User: How can a nanobody cover a site where hydrophobic helix faces lie among charged side chains and exposed backbone? The target is a WYL domain-containing protein from Enterobacterales, possibly one domain of it.

Target: MNVRLNGLISGLVSYRYALDGRPLRRYPMEQQAQIITDWYILNTHGYIAWCTLKERGNITLDGDTTESVIRSQYQKTLQNFPWR

Starting nanobody: QWQLVESGGGLVQAGGSLRLSCTASGFTVSDAILGWYRQTAGNEREWVALIFSNDLIVYADSVKGRFTISRDNAKNTVYLQMNSLKPEDTAVYYCTADILDEETGTLYRYWGQGTPVTVSS

Computed backbone of the complex, before any changes:
């Protein structure tokens, strides 16, 4: 089956982004998917897992990676998500 | 060992509907991030829909309101219900599963082999 380690071959679907205070709906569609996936990892698997994936290139957030900062930034960006 | 198998693709007229299925073997879908991507000839694969293990769902803007992703954990299957199909929906559709191996910190993405969908005008 089609196994891809660390997103190396699938880099075409990984999109770099910065969490700059915009709500999620203001991001390009491709960045929206990346932001939600990266937030899910942080929320479900924790900061150490998030950092490991960031170092390996799977998580593509630009900027400050301090835990309290990124948790606050993700919460602000994902406010009222999912949208109805 | 680990497999995703898509089915349900085919030829359909514009305005019609199809339901794609993707069945996993070798792992359970309940803990995975599941998704559908599509690819037209000469282009990169594009995201269509994601469903997370906590049932959060996101859609690409081009399919929102027309496509519905769902998961049946008992059947180890993810679905894509495609309604109001347009010729621009013509593509090979791939399902995906993202699984974190917590031992190694590696995020694996598994791809199915794809199911072609053709929407005629």
């Amino acid at each position: 089956m089609n196994v891809r380690l660390n997103g190396l071959i699938s880099g075409l679907v990984s999109y770099r982004y910065a969490l700059d205070g915009r709500p999620l709906r203001r991001y390009p569609m491709e960045q929206q998917a990346q932001i939600i996936t990266d937030w899910y990892i942080l929320n479900t698997h924790g900061y150490i897992a998030w950092c490991t994936l960031k170092e390996r290139g799977n998580i593509t957030l630009d900027g400050d990676t301090t835990e309290s900062v990124i948790r606050s930034q993700y919460q602000k960006t994902l406010q009222n998500f999912p949208w109805r | 060992q680990w497999q995703l198998v898509e089915s349900g693709g085919g030829l359909v007229q514009a305005g019609g509907s199809l339901r794609l299925s993707c069945t996993a073997s070798g792992f359970t879908v309940s803990d995975a991030i599941l998704g559908w991507y599509r690819q037209t000839a000469g282009n990169e694969r594009e995201w269509v829909a994601l469903i997370f293990s906590n049932d959060l769902i996101v859609y690409a803007d081009s399919v929102k309101g027309r496509f519905t992703i769902s998961r049946d954990n008992a059947k180890n299957t993810v679905y894509l219900q495609m309604n109001s199909l347009k010729p621009e929906d013509t593509a090979v559709y791939y399902c995906t599963a993202d699984i974190l191996d917590e031992e190694t910190g590696t995020l694996y993405r598994y791809w199915g082999q794809g199911t072609p969908v053709t929407v005629s005008s």

Reply: It has to bury nonpolar surface while leaving polar groups a partner or access to water. At the start, its CDR2 loop covers target I36, Y40 and F81, while CDR3 reaches target H45, L53, R56 and R4. All structures and binding effects here are computed, not measured. Numbering is sequential along each chain and follows no antibody scheme.

User: What comes of the nanobody mutations V to M at position 58 and G to N at position 105?

Reply: Together they are predicted to impair binding. In the parent sequence, the best design so far, CDR2's V58 rests against target I36 and F81, and the backbone of CDR3's G105 hydrogen-bonds to target R56. The variant cannot be placed reliably, and neither mutation can be blamed alone.

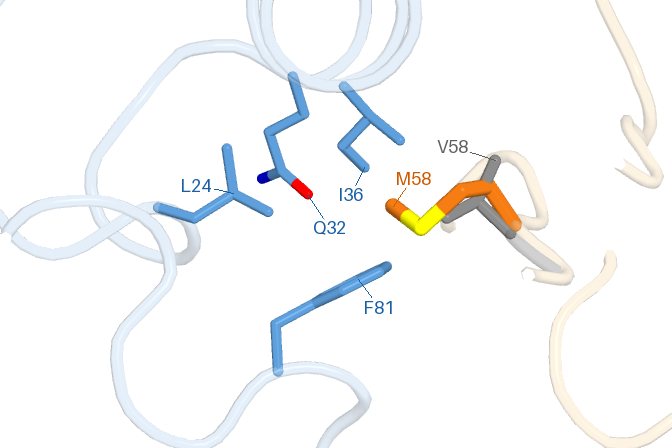
V to M at position 58 is overlaid on the earlier pose, with the old side chain gray, the new one orange, and target L24, Q32, I36 and F81 blue. Throughout, dashed lines are the polar contacts of just the one model drawn; the text goes by what most predictions agree on, which may be fewer bonds.

User: What about F to K at position 52, in CDR2?

Reply: Predicted affinity decreases. F52 lies across target I36, T37 and Y40. The variant's pose is uncertain, but a flexible, charged lysine is probably a poor substitute for a ring on this largely nonpolar helix face.

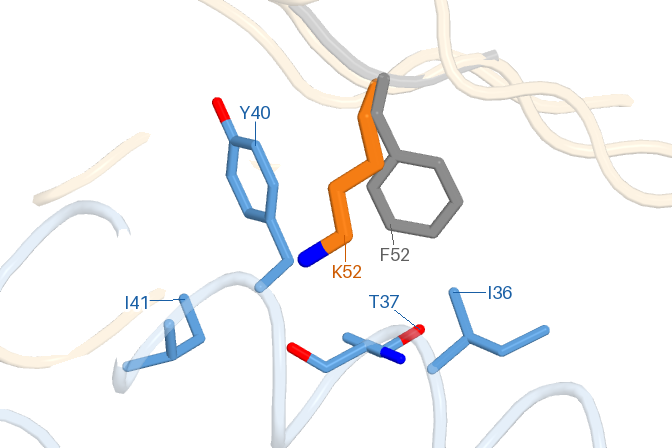
F to K at position 52 is overlaid on the earlier pose beside target I36, T37, Y40 and I41.

User: And L to Y at position 100, in CDR3?

Reply: This is predicted to improve binding, and Y100 enters the parent sequence. Leucine reaches only target H45, whereas tyrosine also covers A49 and L53. The larger ring seems to span this helical surface more fully. Binder L107 also gains contact with target N58.

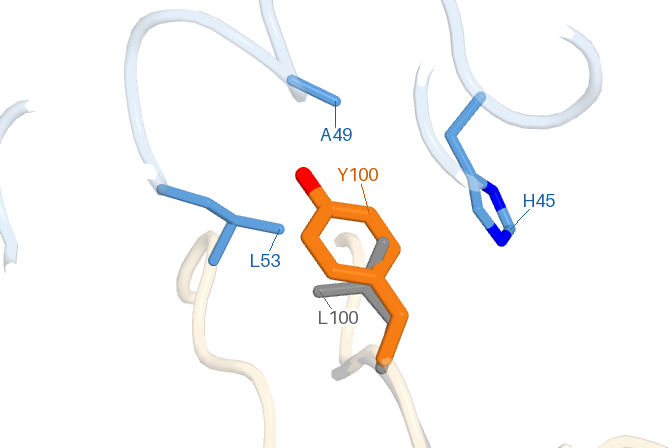
L to Y at position 100 is shown with target H45, A49 and L53.

User: How does Y to W at position 110 fare?

Reply: Predicted affinity is essentially unchanged, so Y110 stays. This CDR3 ring trades target L5 for N6, and binder D61 loses its salt bridge to target R25. The extra bulk appears to relocate contact without adding value.

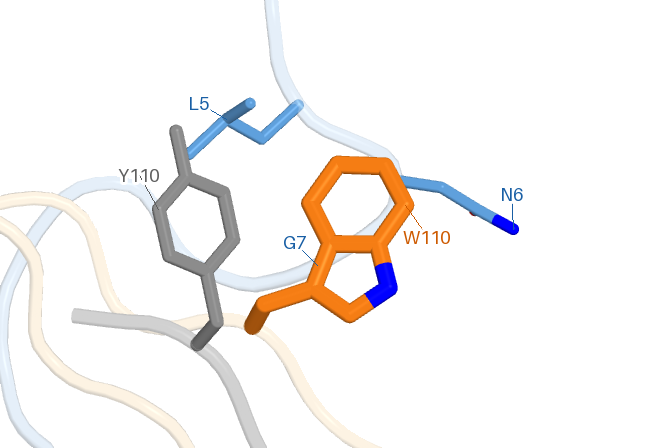
Y to W at position 110 appears beside target L5, N6 and G7.

User: What of T to D at position 106 with R to M at position 109?

Reply: Predicted affinity decreases sharply. In the parent's CDR3, T106 hydrogen-bonds to target R56, and R109 now only grazes target L5. Aspartate might seem a natural partner for the target's arginine, but no dependable pose emerges to show such a pairing or explain the loss.

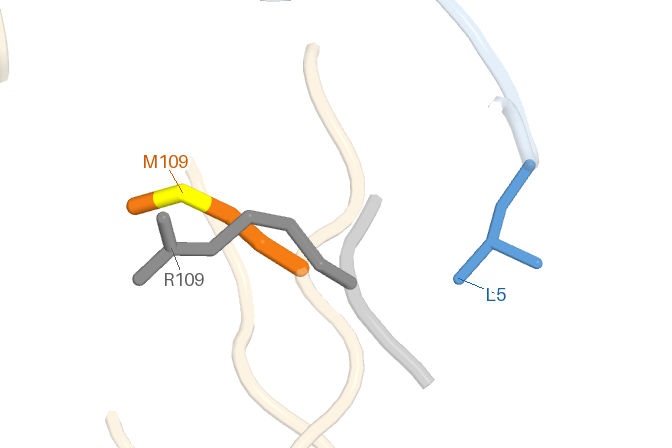
R to M at position 109 is overlaid on the earlier pose near target L5.

User: What does F to Y at position 52 do?

Reply: It leaves predicted binding about level, and F52 remains. Tyrosine keeps the packing against target I36 and Y40 and adds contact and a hydrogen bond with T37. However, the pose shifts, and losses elsewhere, including binder D61's salt bridge, may offset that gain.

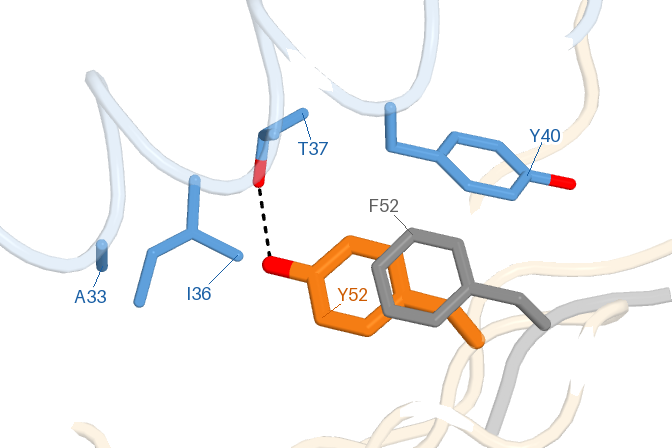
F to Y at position 52 is shown with target A33, I36, T37 and Y40.

User: And N to E at position 54, in CDR2?

Reply: Predicted affinity increases, and E54 is carried forward. Asparagine only brushes target Y40, and glutamate has no lasting partner, so the benefit looks indirect. The nanobody repositions: its W47 hydrogen-bonds to target Q32 and its L56 meets target Y40, although its S53 loses a hydrogen bond to that tyrosine.

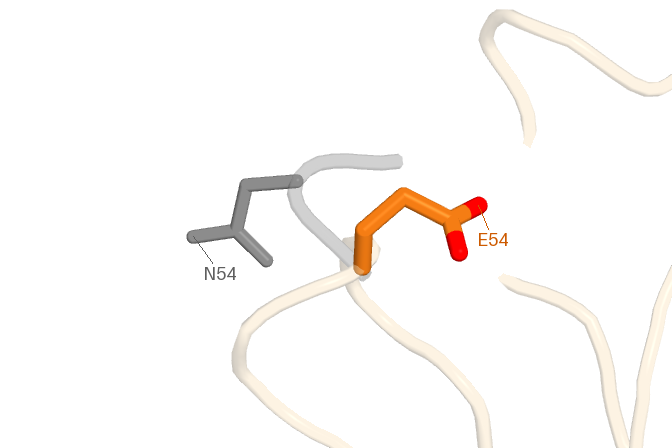
N to E at position 54 is shown with the old binder laid onto the new pose and no target residue close enough to draw.

User: How about L to Y at position 50 with Y to E at position 100?

Reply: The pair is predicted to impair binding severely, leaving no trustworthy pose. In the parent, CDR2's L50 touches target A33, and Y100 covers target H45, A49 and L53. Crowding at the first site or charge at the second could be responsible; this trial cannot separate them.

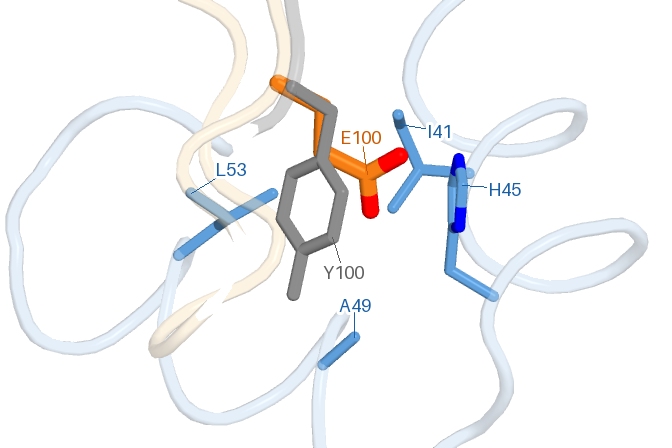
Y to E at position 100 is overlaid on the earlier pose among target I41, H45, A49 and L53.

User: What happens with Y to L at position 100?

Reply: The reversal lowers predicted affinity. Leucine keeps target H45 but gives up A49 and L53, supporting the inference that tyrosine's reach matters.

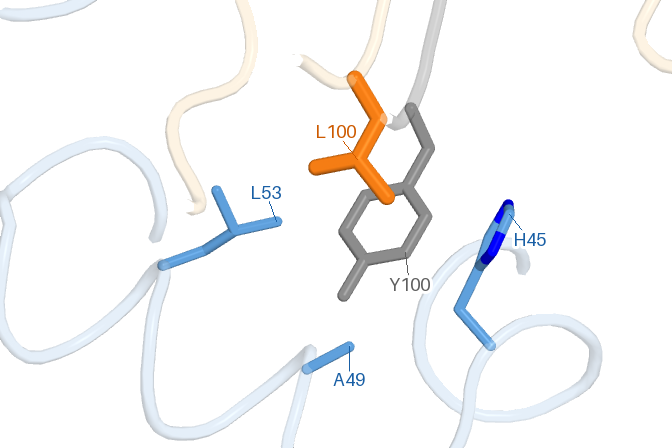
Y to L at position 100 appears with target H45, A49 and L53.

User: And F to V at position 52 with L to I at position 107?

Reply: A large decrease in affinity is predicted. The parent's F52 covers target I36, T37 and Y40, while its L107 in CDR3 meets target L53 and makes a backbone hydrogen bond to N58. Both replacements branch close to the backbone and may fit these surfaces poorly, though the variant's placement is too uncertain to tell.

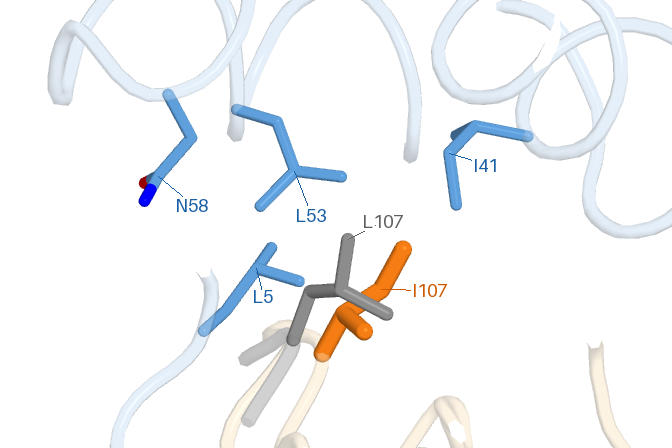
L to I at position 107 is shown with target L5, I41, L53 and N58.

User: What about F to I at position 52 with V to T at position 58?

Reply: These mutations are predicted to impair binding greatly. They remove the ring lying against target I36, T37 and Y40, and introduce a hydroxyl where valine touches target F81. Either could weaken nonpolar packing, but there is no reliable pose to confirm it.

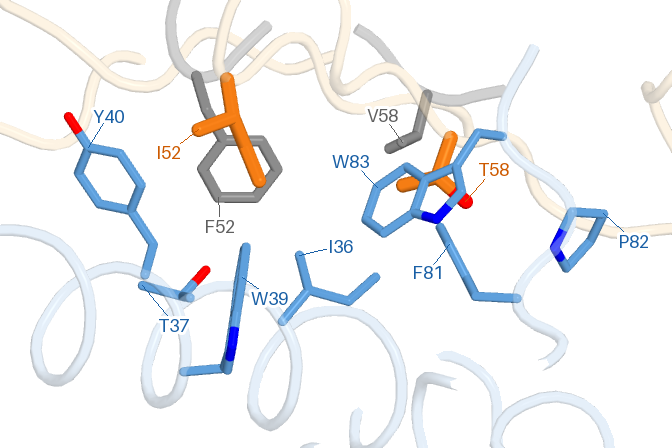
F to I at position 52 and V to T at position 58 appear with target residues including I36, Y40 and F81.

User: How does G to E at position 105 turn out?

Reply: Predicted affinity holds steady, and the parent keeps glycine. Both residues hydrogen-bond to target R56 through the backbone, which may explain why the side chain matters little. The added charge forms no salt bridge.

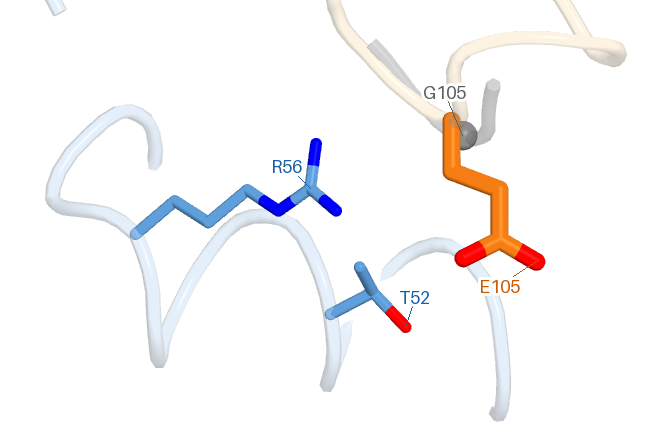
G to E at position 105 is shown near target T52 and R56.

User: What follows from T to E at position 104 with R to K at position 109?

Reply: The combination is predicted to improve binding, and both join the parent sequence. In CDR3, position 104 keeps its backbone hydrogen bond to target R56, while neither residue at 109 holds a steady contact. The pose shifts, but the contacts do not explain the gain.

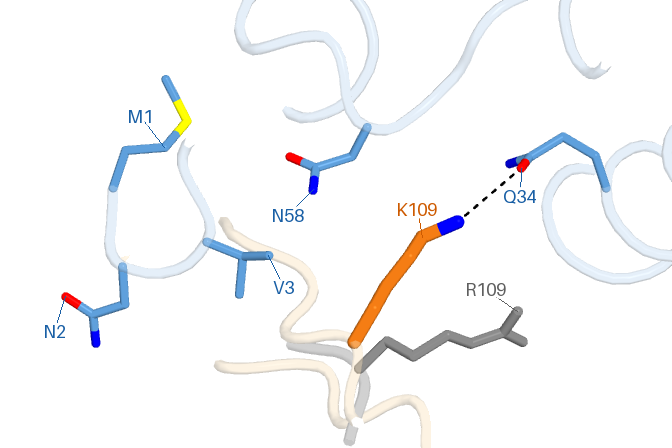
R to K at position 109 appears with target M1, N2, V3, Q34 and N58.

User: And D to T at position 98 with K to R at position 109?

Reply: Predicted affinity increases, and both are kept. In CDR3, D98 only skims target T37, and T98 has no persistent partner. Unlike the lysine, R109 lies against target M1 and pairs its backbone with those of target N2 and R4, as neighbouring strands do. In the shifted pose, binder W2 and Y110 meet target R4, and binder W111 meets target V3. Since an earlier parent has R109 without this arrangement, removing the aspartate may help it form, but this trial isolates neither mutation.

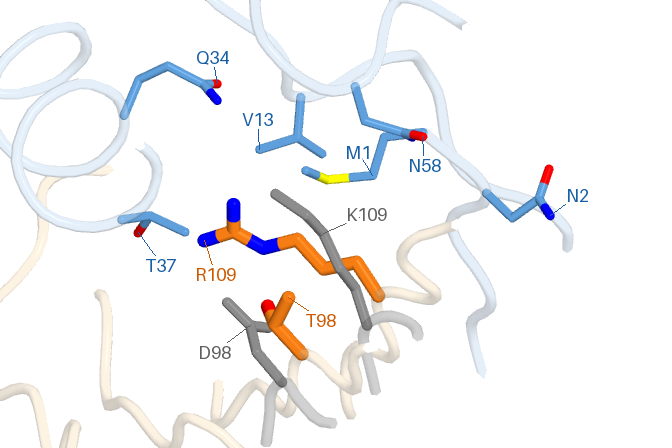
K to R at position 109 and D to T at position 98 are shown with target residues including M1, N2 and T37.

User: What about E to K at position 104 with R to N at position 109?

Reply: This trial is predicted to impair binding. K104 makes a backbone hydrogen bond to target R56, which E104 now hardly reaches. N109, however, loses the packing against target M1 and the backbone pairing, merely grazing R4 and L5. That loss is a plausible cause, though positive charge near target R56 could contribute.

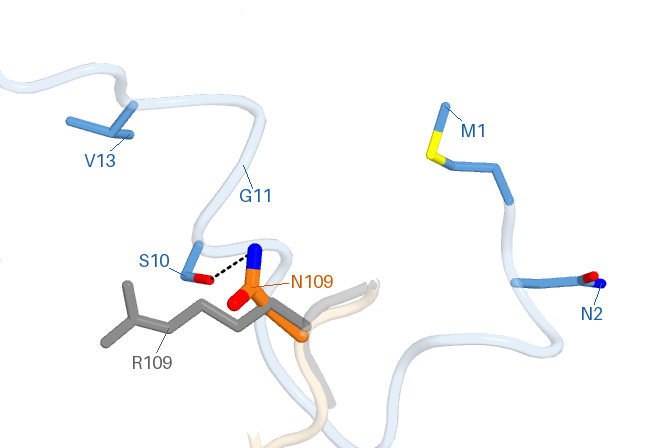
R to N at position 109 appears with target M1, N2, S10, G11 and V13.

User: And R to L at position 109 alone?

Reply: Affinity is predicted to decrease. Leucine only brushes target L5, and the contacts with M1, N2 and R4 vanish as the pose moves. Leucine has the same backbone groups, so arginine's long side chain probably helps align them in this parent.

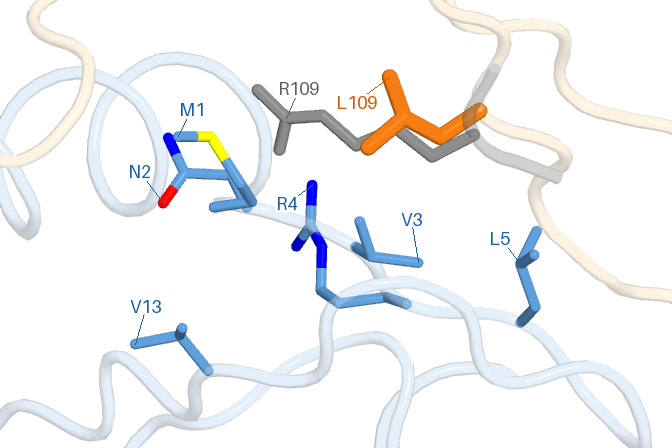
R to L at position 109 is shown beside target M1, N2, R4 and L5.

User: What does T to W at position 106 do?

Reply: It is predicted to impair binding. Threonine's hydrogen bond, now to target N58, gives way to packing against target V3 and R56. The pose shifts, and binder R109 loses its hold on target M1 and N2, suggesting that the bulky ring gains contacts at its neighbour's expense.

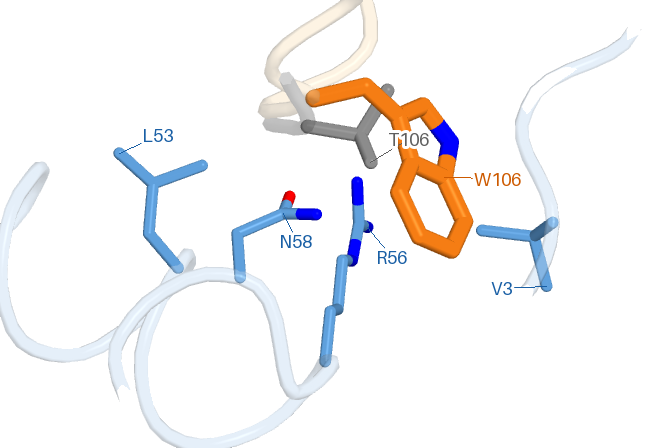
T to W at position 106 appears among target V3, L53, R56 and N58.

User: How about Y to F at position 108, in CDR3?

Reply: No appreciable change in affinity is predicted, so Y108 stays. Contact with target N2 fades, and binder W111 loses packing against target V3 and a backbone hydrogen bond to R4. The contacts leave it unclear why this costs so little.

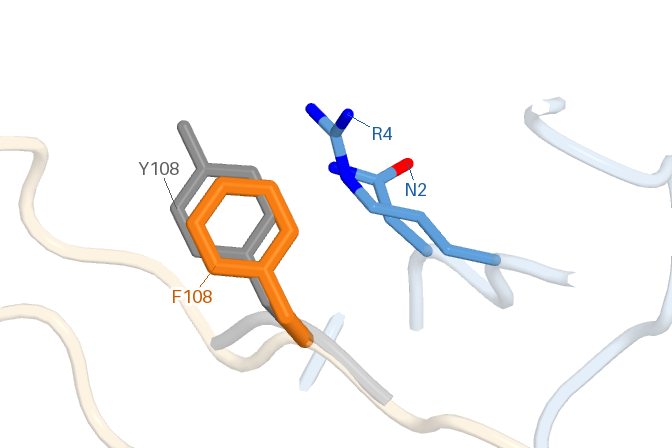
Y to F at position 108 is shown with target N2 and R4.

User: Which design is best overall?

Reply: It carries N to E at position 54, D to T at position 98, L to Y at position 100 and T to E at position 104. Its predicted binding is far better than that of the starting nanobody, with moderate confidence in the modelled interface.

Final nanobody: QWQLVESGGGLVQAGGSLRLSCTASGFTVSDAILGWYRQTAGNEREWVALIFSEDLIVYADSVKGRFTISRDNAKNTVYLQMNSLKPEDTAVYYCTATIYDEEEGTLYRYWGQGTPVTVSS

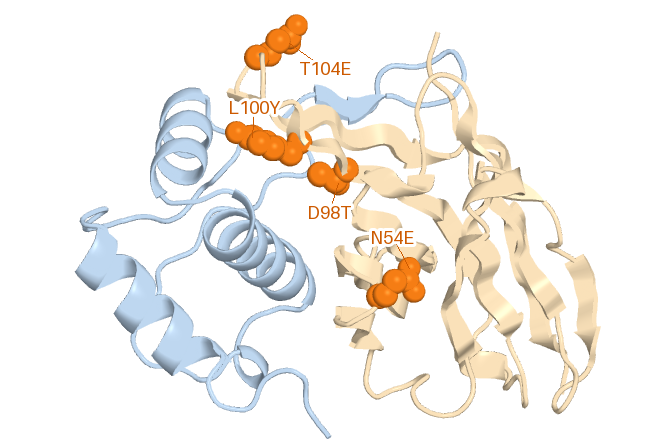
The whole final complex shows the target pale blue, the binder pale orange, and side chains that differ from the start as orange spheres.

User: What does this target want from a binder?

Reply: The predictions favor aromatic rings on the target's helices: F or Y at binder position 52 against target I36, T37 and Y40, and Y at position 100 against target H45 and L53. Nonpolar binder residues extend that cover, with L56 and V58 on target F81 and L107 on target L53.

They also favor backbone pairing with the target's N-terminal strand, which binder R109 and W111 supply in the final model, and small, polar T over W at position 106. E54, T98 and E104 belong to the best design, but none has a steady side-chain contact to justify it.

The predictions argue against lysine at 52 and leucine at 100 or, once the strand is paired, at 109. Branched aliphatic residues at 52 and glutamate at 100 also look unfavorable, although that evidence comes only from paired mutations.